Biochemist: The target is a DUF4280 domain-containing protein from Clostridium.

Target sequence: MSSDVSYVARGAKMQCSKGSNKELKINLPASHGAYAQGKALMVETDNVVEANITSFGLCEGEKCCPIILGKWTKCEYDTLINGVPALTTDSELICAKGGRITFVTDGQNE

Starting nanobody, numbered sequentially along the chain: QVQLVESGGGLVQAGGSLRLSCAASGSLLNFNSIGWYRQAPGKERELVAAIYGGVITKYADSVKGRFTISRDNAKNTVYLQMNSLKPEDTAVYYCNFSKKLTDSGYLRIRRYWGKGTPVTVSS

Backbone model:
């Protein structure tokens, strides 16, 4: 059995399981220096509120203010950009308020 | 199309040993990542051991010093030698290979999974 995942680039759309905005674009203020389709690739430590992740709109009726627990998981651990694993479309991030953050798009096809 | 077939699982007493095998239908040299995962009932699948880039081995902390991943490129087979087995090692063990793909600059990873081989460690 096989399955494909993609590397995640800047501008990939995210959703949070508890958030109303299901198409939040991940931001990257400064490229790590690796690219796909001319788009900067994202890494495991791109988990910073306001730099990478802003707001998923409303979180169970209140303004979403993400509180990020740890780094992205389910990364591609044998693809290192400056020593840091690259993100994939399987990667997940957990908000302290119980939301599971996942990718809807990979950002490579823009 | 790559097929992965695990074997060597079964029932063993605590303290015992098992050797798992994963036979691939193609060359191991075609893959960027080769490894073993396990899933206990009611738990998420977790990494056990992997060989990355053909040379870098990684182990879960819970198995370091007890388990050894190896490969035989001539037989296209990956092994997991499991020593000093504990009841908490009880799980279905899955062989996993992945291959990095590019298509006109579009970067993907193709991951292949076996069907799994159950391991039960009795106390």
């Amino acid at each position: 059995m096989s399955s494909d995942v993609s590397y995640v680039a800047r501008g990939a759309k995210m959703q949070c399981s508890k958030g109303s905005n299901k198409e939040l674009k991940i931001n990257l203020p400064a490229s790590h220096g690796a690219y796909a389709q001319g788009k900067a690739l994202m890494v495991e430590t791109d988990n910073v509120v306001e730099a990478n992740i802003t707001s998923f709109g409303l979180c169970e009726g209140e303004k979403c203010c993400p509180i990020i627990l740890g780094k992205w998981t389910k990364c591609e651990y044998d693809t290192l950009i400056n020593g840091v694993p690259a993100l994939t479309t399987d990667s997940e991030l957990i908000c302290a308020k119980g939301g599971r953050i996942t990718f809807v798009t990979d950002g490579q096809n823009e | 199309q790559v097929q992965l077939v695990e074997s060597g699982g079964g029932l063993v007493q605590a303290g015992g040993s098992l050797r798992l095998s994963c036979a691939a239908s193609g060359s191991l040299l075609n893959f960027n990542s080769i490894g073993w995962y396990r899933q206990a009932p009611g738990k998420e699948r977790e990494l056990v051991a992997a060989i990355y880039g053909g040379v870098i081995t990684k182990y879960a902390d819970s198995v370091k010093g007890r388990f050894t991943i190896s490969r035989d490129n001539a037989k296209n087979t990956v092994y997991l030698q499991m020593n000093s087995l504990k009841p908490e090692d009880t799980a279905v063990y899955y062989c996993n290979f992945s291959k990095k793909l590019t298509d006109s600059g579009y970067l993907r990873i193709r991951r292949y999974w076996g069907k799994g081989t159950p391991v039960t460690v009795s106390s």

Structural biologist: All structures here are computed, and every outcome reflects a prediction model's score for the interface rather than a measurement.

Biochemist: The first mutant is Ile56→Arg, in the nanobody's CDR2, where isoleucine has no steady contact with the target. What happens?

Structural biologist: Predicted affinity increases, making this the current lead. Arg56 hydrogen-bonds to the backbone of target Tyr77, probably because its long, polar side chain offers reach and donors that isoleucine lacks. Nanobody Glu44 also gains a salt bridge with target Lys74.

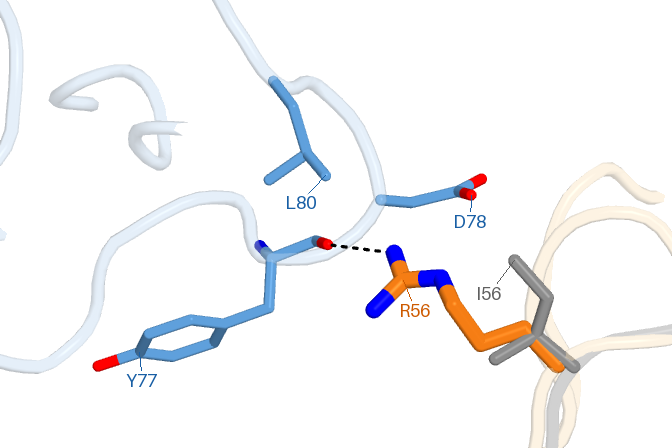
Ile56→Arg near target Tyr77, Asp78 and Leu80, with the old side chain gray, the new one orange and target residues blue. Each close-up shows one of several predicted models, with close polar atoms joined by dashes; a bond that most other predictions lack is treated as absent in the text.

Biochemist: What about Leu107→Ile in CDR3? Leucine packs against target Tyr7 and Ala36, and its backbone hydrogen-bonds to Tyr7 and Gln108.

Structural biologist: It ranks far lower. Isoleucine keeps the packing but loses the backbone bond to Tyr7, and nanobody Lys100 loses part of its hold on target Asp78. Branching at the beta carbon may disturb the backbone pairing.

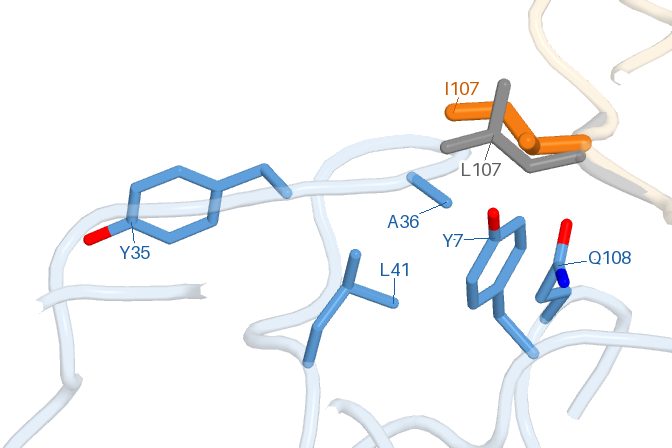
Leu107→Ile beside target Tyr7, Ala36, Leu41 and Gln108.

Biochemist: Take Tyr52→Phe/Gly105→Phe. Tyr52, in CDR2, rests against target Tyr77 and Asp78, while Gly105, in CDR3, grazes Ala36, Gln37 and Gln108.

Structural biologist: The mutant underperforms in silico. Phe52 preserves the packing. Phe105 makes a backbone hydrogen bond to target Gln37, but neighboring Tyr106 stops packing there. Bulk at 105 may unsettle the loop, though the mutations aren't separated.

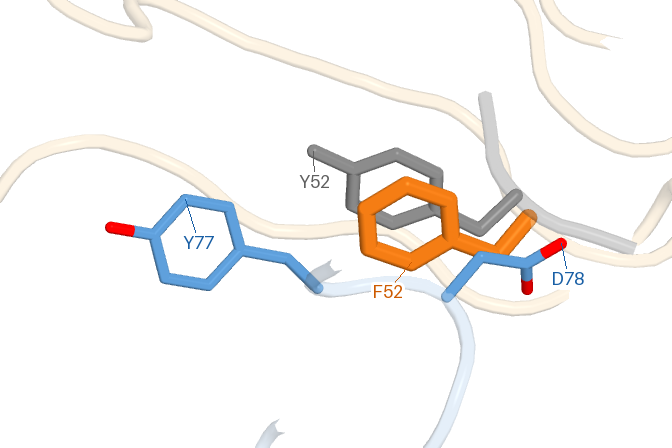
Tyr52→Phe beside target Tyr77 and Asp78.

Biochemist: And Tyr52→Phe/Arg56→Asn, changing both that ring and the arginine bonded to target Tyr77?

Structural biologist: The modelled interaction gets weaker. Phe52 packs only against target Asp78, and Asn56 finds no steady partner. Asparagine is plausibly too short to replace arginine.

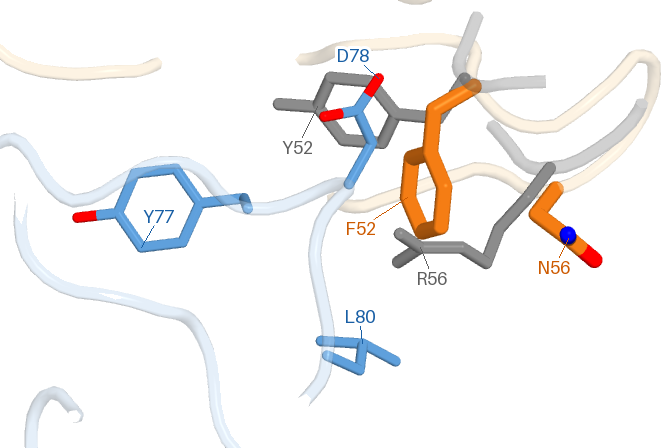
Tyr52→Phe/Arg56→Asn near target Tyr77, Asp78 and Leu80.

Biochemist: Consider Lys100→Tyr/Tyr106→Thr in CDR3. Lys100 salt-bridges target Asp78 and hydrogen-bonds to its backbone and to Thr79. Tyr106 hydrogen-bonds to target Ser6 and Asp106 and packs against Gln37, Asp106, Gln108 and Asn109.

Structural biologist: It is far inferior by the score, and the model cannot place the nanobody reliably. Removing a paired charge and a well-connected ring together probably costs too much, but their shares are unknown.

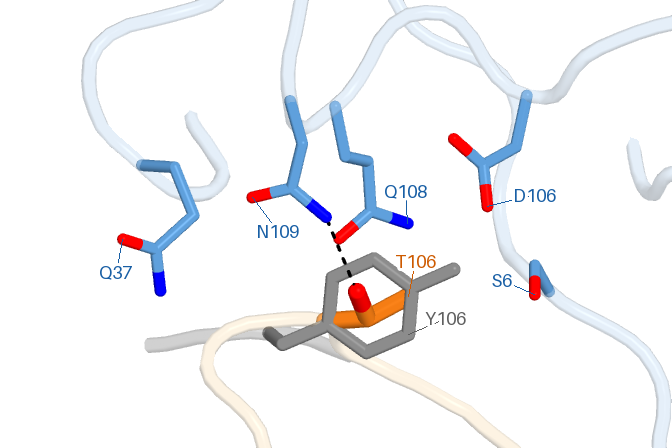
Tyr106→Thr with target Ser6, Gln37, Asp106, Gln108 and Asn109.

Biochemist: How does Ser104→Asp fare? This CDR3 serine only brushes target Gln37.

Structural biologist: Predicted affinity is essentially unchanged, so the current lead stays. Aspartate also just brushes Gln37, suggesting that the added charge has little to interact with.

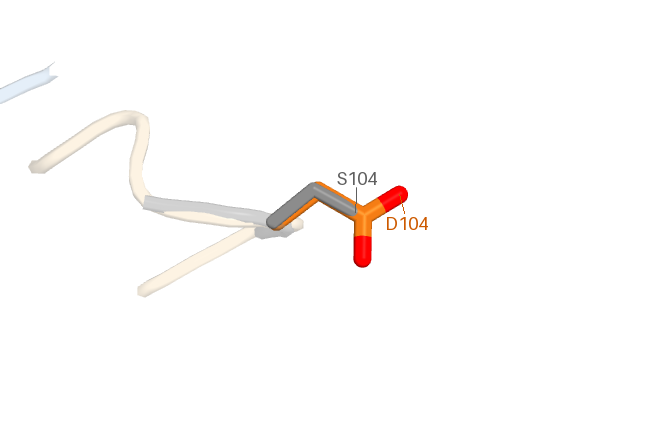
Ser104→Asp, with no target residue close enough to be drawn.

Biochemist: What of Asn32→Arg/Tyr106→Arg? Asn32, in CDR1, hardly touches target Asp78, and Tyr106 has its network around target Ser6 and Asp106.

Structural biologist: This ranks lower, despite new salt bridges from Arg32 to target Asp78 and Arg106 to target Asp106. The Ser6 bond and much of the ring's packing disappear, as does the bridge from nanobody Glu44 to target Lys74. Arg32 also takes up the packing and backbone bond that Lys100 had with Asp78, so it may simply compete with the lysine.

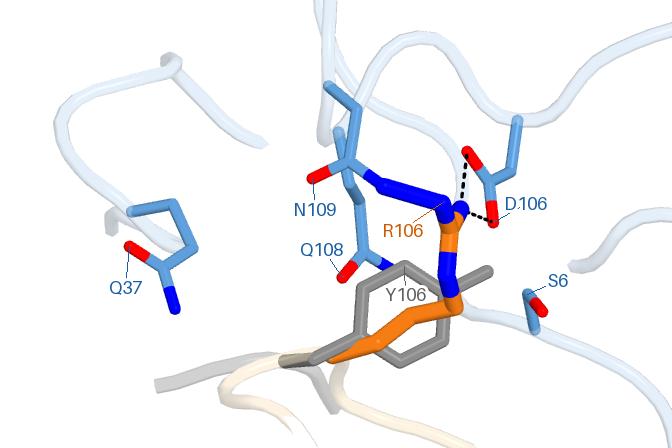
Tyr106→Arg with target Ser6, Gln37, Asp106, Gln108 and Asn109.

Biochemist: Now Ser33→Leu/Arg111→Thr. Ser33, in CDR1, packs against target Asp78. Arg111, in CDR3, pairs its backbone with target Ser3 and salt-bridges Glu76 and Asp90.

Structural biologist: Predicted affinity decreases sharply. Thr111 keeps only the backbone pairing, Leu33 has no steady contact, and nanobody Tyr52 and Arg56 both let go of target Tyr77. Leucine might disrupt that patch, or threonine might suit 111 poorly; either could contribute.

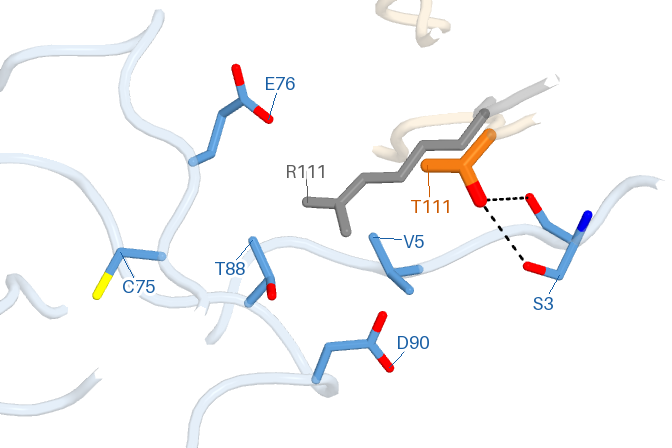
Arg111→Thr near target Ser3, Val5, Glu76 and Asp90.

Biochemist: And Lys58→Tyr/Arg111→His? Lys58, in CDR2, has no lasting target contact, while Arg111 has the backbone pairing and salt bridges just described.

Structural biologist: It outperforms in silico and becomes the current lead. His111 keeps the pairing with target Ser3 without the salt bridges, so those appear dispensable. Nanobody Trp113 gains a hydrogen bond to Ser3, while Tyr106 stops packing against target Gln37. Tyr58 has no steady contact, and the contacts don't settle which mutation helps.

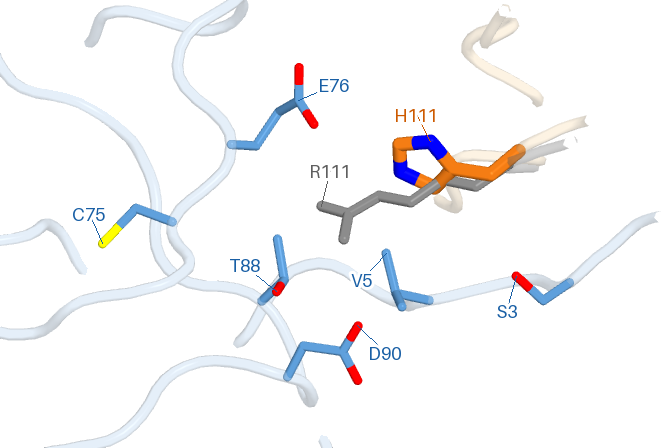
Arg111→His near target Ser3, Val5, Glu76 and Asp90.

Biochemist: What comes of Ser104→Leu/Leu107→Ile? Ser104 skims target Gln37, and Leu107 both packs and pairs with Tyr7.

Structural biologist: The modelled interaction gets weaker. Leu104 remains peripheral. Ile107 adds packing against target Leu41, and nanobody Arg108 against target Asp4, but the backbone bond to Tyr7 is missing again. Extra packing apparently cannot replace it.

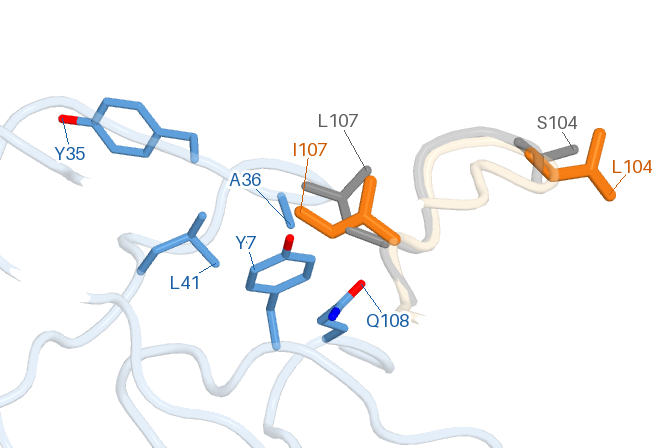
Ser104→Leu/Leu107→Ile near target Tyr7, Ala36, Leu41 and Gln108.

Biochemist: Take Ser33→Lys/Gly105→Asp. In the current lead, Ser33 only grazes target Asp78, and Gly105 lightly touches Ala36, Gln37 and Gln108.

Structural biologist: It is inferior by the score. Asp105 packs against target Ala36 and hydrogen-bonds to Gln37, and nanobody His111 packs against target Val5. However, Lys33 finds no partner and Tyr52 loses target Tyr77. That loss also accompanies Leu33, hinting that larger residues at 33 disturb the patch, though neither is isolated.

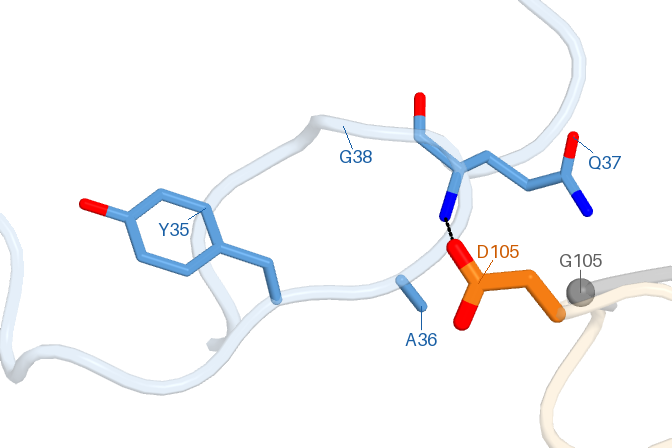
Gly105→Asp beside target Tyr35, Ala36, Gln37 and Gly38.

Biochemist: How about Lys100→Tyr/His111→Trp? The lysine holds target Asp78 and Thr79, and the histidine's backbone pairs with Ser3.

Structural biologist: It underperforms badly in silico, with no trustworthy binding arrangement. Both mutants carrying Tyr100 end this way, which points to the lost positive charge, although bulky Trp111 could contribute.

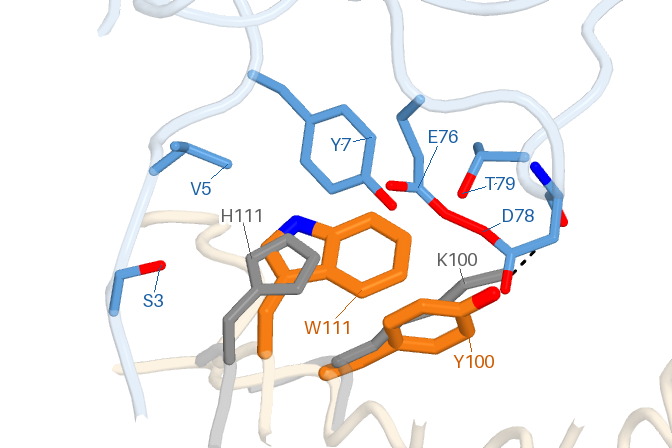
Lys100→Tyr/His111→Trp near target Ser3, Glu76, Asp78 and Thr79.

Biochemist: And Gly105→Ser/Leu107→Val, at the glycine skirting target Gln37 and the leucine paired with Tyr7?

Structural biologist: Predicted affinity decreases steeply. Ser105 makes only glancing contact, and nanobody Tyr106 loses its hydrogen bond to target Asp106. Val107 still packs against target Tyr7 and Ala36 but lacks the backbone bond to Tyr7. Valine is beta-branched like isoleucine, so the same explanation may apply.

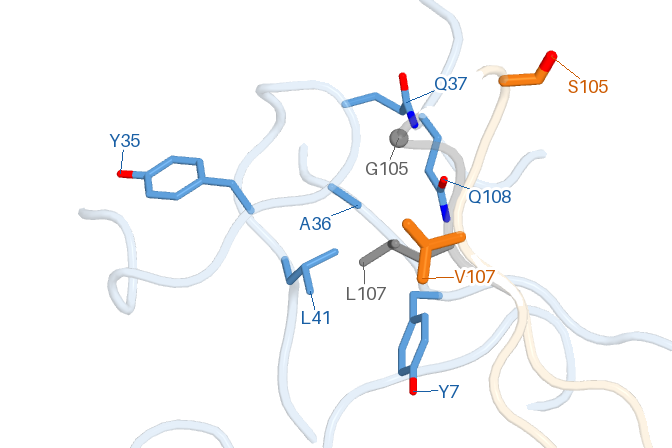
Gly105→Ser/Leu107→Val near target Tyr7, Ala36, Gln37 and Gln108.

Biochemist: What about Leu107→Ile/Arg110→Lys? Besides the leucine at target Tyr7, this changes a CDR3 arginine that packs against and salt-bridges target Asp4.

Structural biologist: It ranks much lower, and the nanobody's placement becomes uncertain. Ile107 is already costly alone, so how well lysine substitutes at 110 remains unclear.

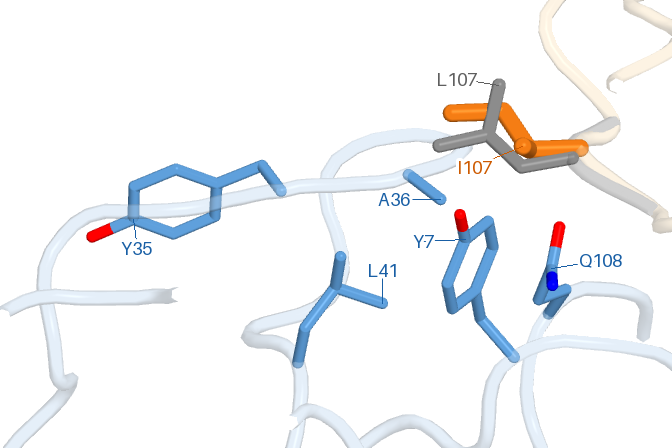
Leu107→Ile among target Tyr7, Ala36, Leu41 and Gln108.

Biochemist: Consider His111→Gln. The histidine's steady contact is its backbone pairing with target Ser3.

Structural biologist: The modelled interaction gets weaker. Gln111 retains that pairing, but nanobody Trp113 loses its hydrogen bond to Ser3. Histidine may therefore help indirectly, by positioning the nearby chain.

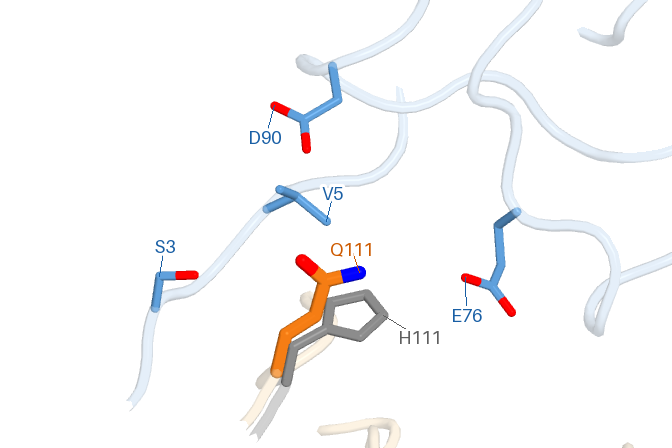
His111→Gln near target Ser3, Val5, Glu76 and Asp90.

Biochemist: How does Tyr52→Leu/Arg56→Lys do? Tyr52 packs against target Tyr77 and Asp78, while Arg56 bonds to Tyr77's backbone and now salt-bridges Asp78.

Structural biologist: It is inferior by the score, although nanobody Tyr106 regains target Gln37. Leu52 packs only against Asp78, and Lys56 has no steady contact. Positive charge alone seems insufficient at 56, and losing the ring at 52 may add to the cost.

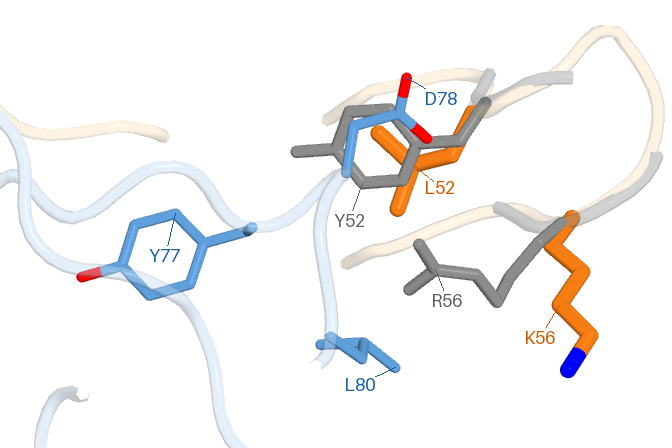
Tyr52→Leu/Arg56→Lys near target Tyr77, Asp78 and Leu80.

Biochemist: And Tyr52→Phe/Val55→Gly? Tyr52 lies against target Tyr77 and Asp78, and Val55, also in CDR2, has no steady contact.

Structural biologist: This is superior by the score and becomes the current lead. Phe52 keeps the packing, and Gly55 has no steady contact either. However, nanobody Arg56 now packs against target Leu80, and Tyr58 against Tyr77. Glycine may let the loop settle closer, though its effect isn't isolated.

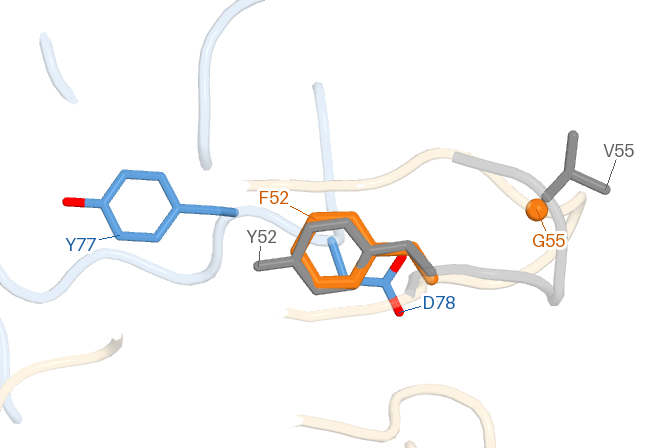
Tyr52→Phe/Val55→Gly near target Tyr77 and Asp78.

Biochemist: Which design is best overall?

Structural biologist: That last one, carrying Tyr52→Phe/Val55→Gly/Ile56→Arg/Lys58→Tyr/Arg111→His. It ranks far higher than the start, and its interface is predicted confidently.

Final sequence: QVQLVESGGGLVQAGGSLRLSCAASGSLLNFNSIGWYRQAPGKERELVAAIFGGGRTYYADSVKGRFTISRDNAKNTVYLQMNSLKPEDTAVYYCNFSKKLTDSGYLRIRHYWGKGTPVTVSS

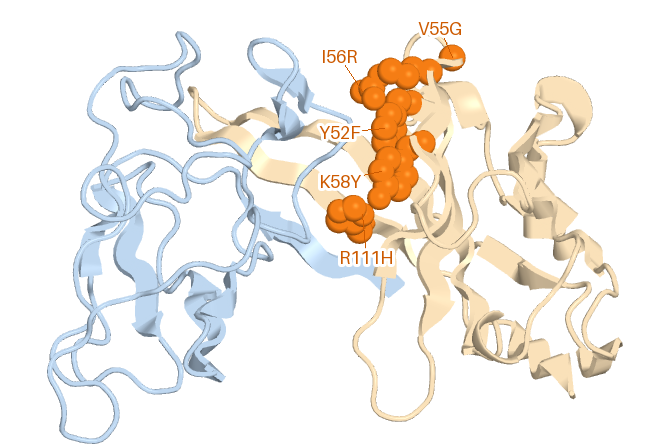
The whole final complex, with the target pale blue, the nanobody pale orange and side chains that differ from the start as orange spheres.

Biochemist: So what does this target want from a binder?

Structural biologist: The predictions favor an extended stretch running alongside the target's N-terminal strand, with the backbones of nanobody Leu107, Ile109, His111 and Trp113 pairing with target Tyr7, Val5, Ser3 and Met1, respectively. Leucine suits 107, and histidine beats glutamine at 111. Nanobody Arg108 and Arg110 supply positive charge for target Asp4, while Tyr106 offers a hydrogen-bonding ring to target Ser6 and Asp106.

Around target Tyr77 and Asp78, they favor lysine at nanobody position 100, arginine at 56 and aromatic rings at 52 and 58, with glycine at 55. Framework Leu47 adds packing against target Tyr77, and Glu44 pairs with target Lys74.

They argue against beta-branched residues at 107 and, more tentatively because the mutations come in pairs, against replacing Lys100, Tyr106 or Arg56, or enlarging Ser33 or Gly105. New contacts that come at the expense of the backbone pairing or the hold on Tyr77 and Asp78 tend to lower predicted affinity.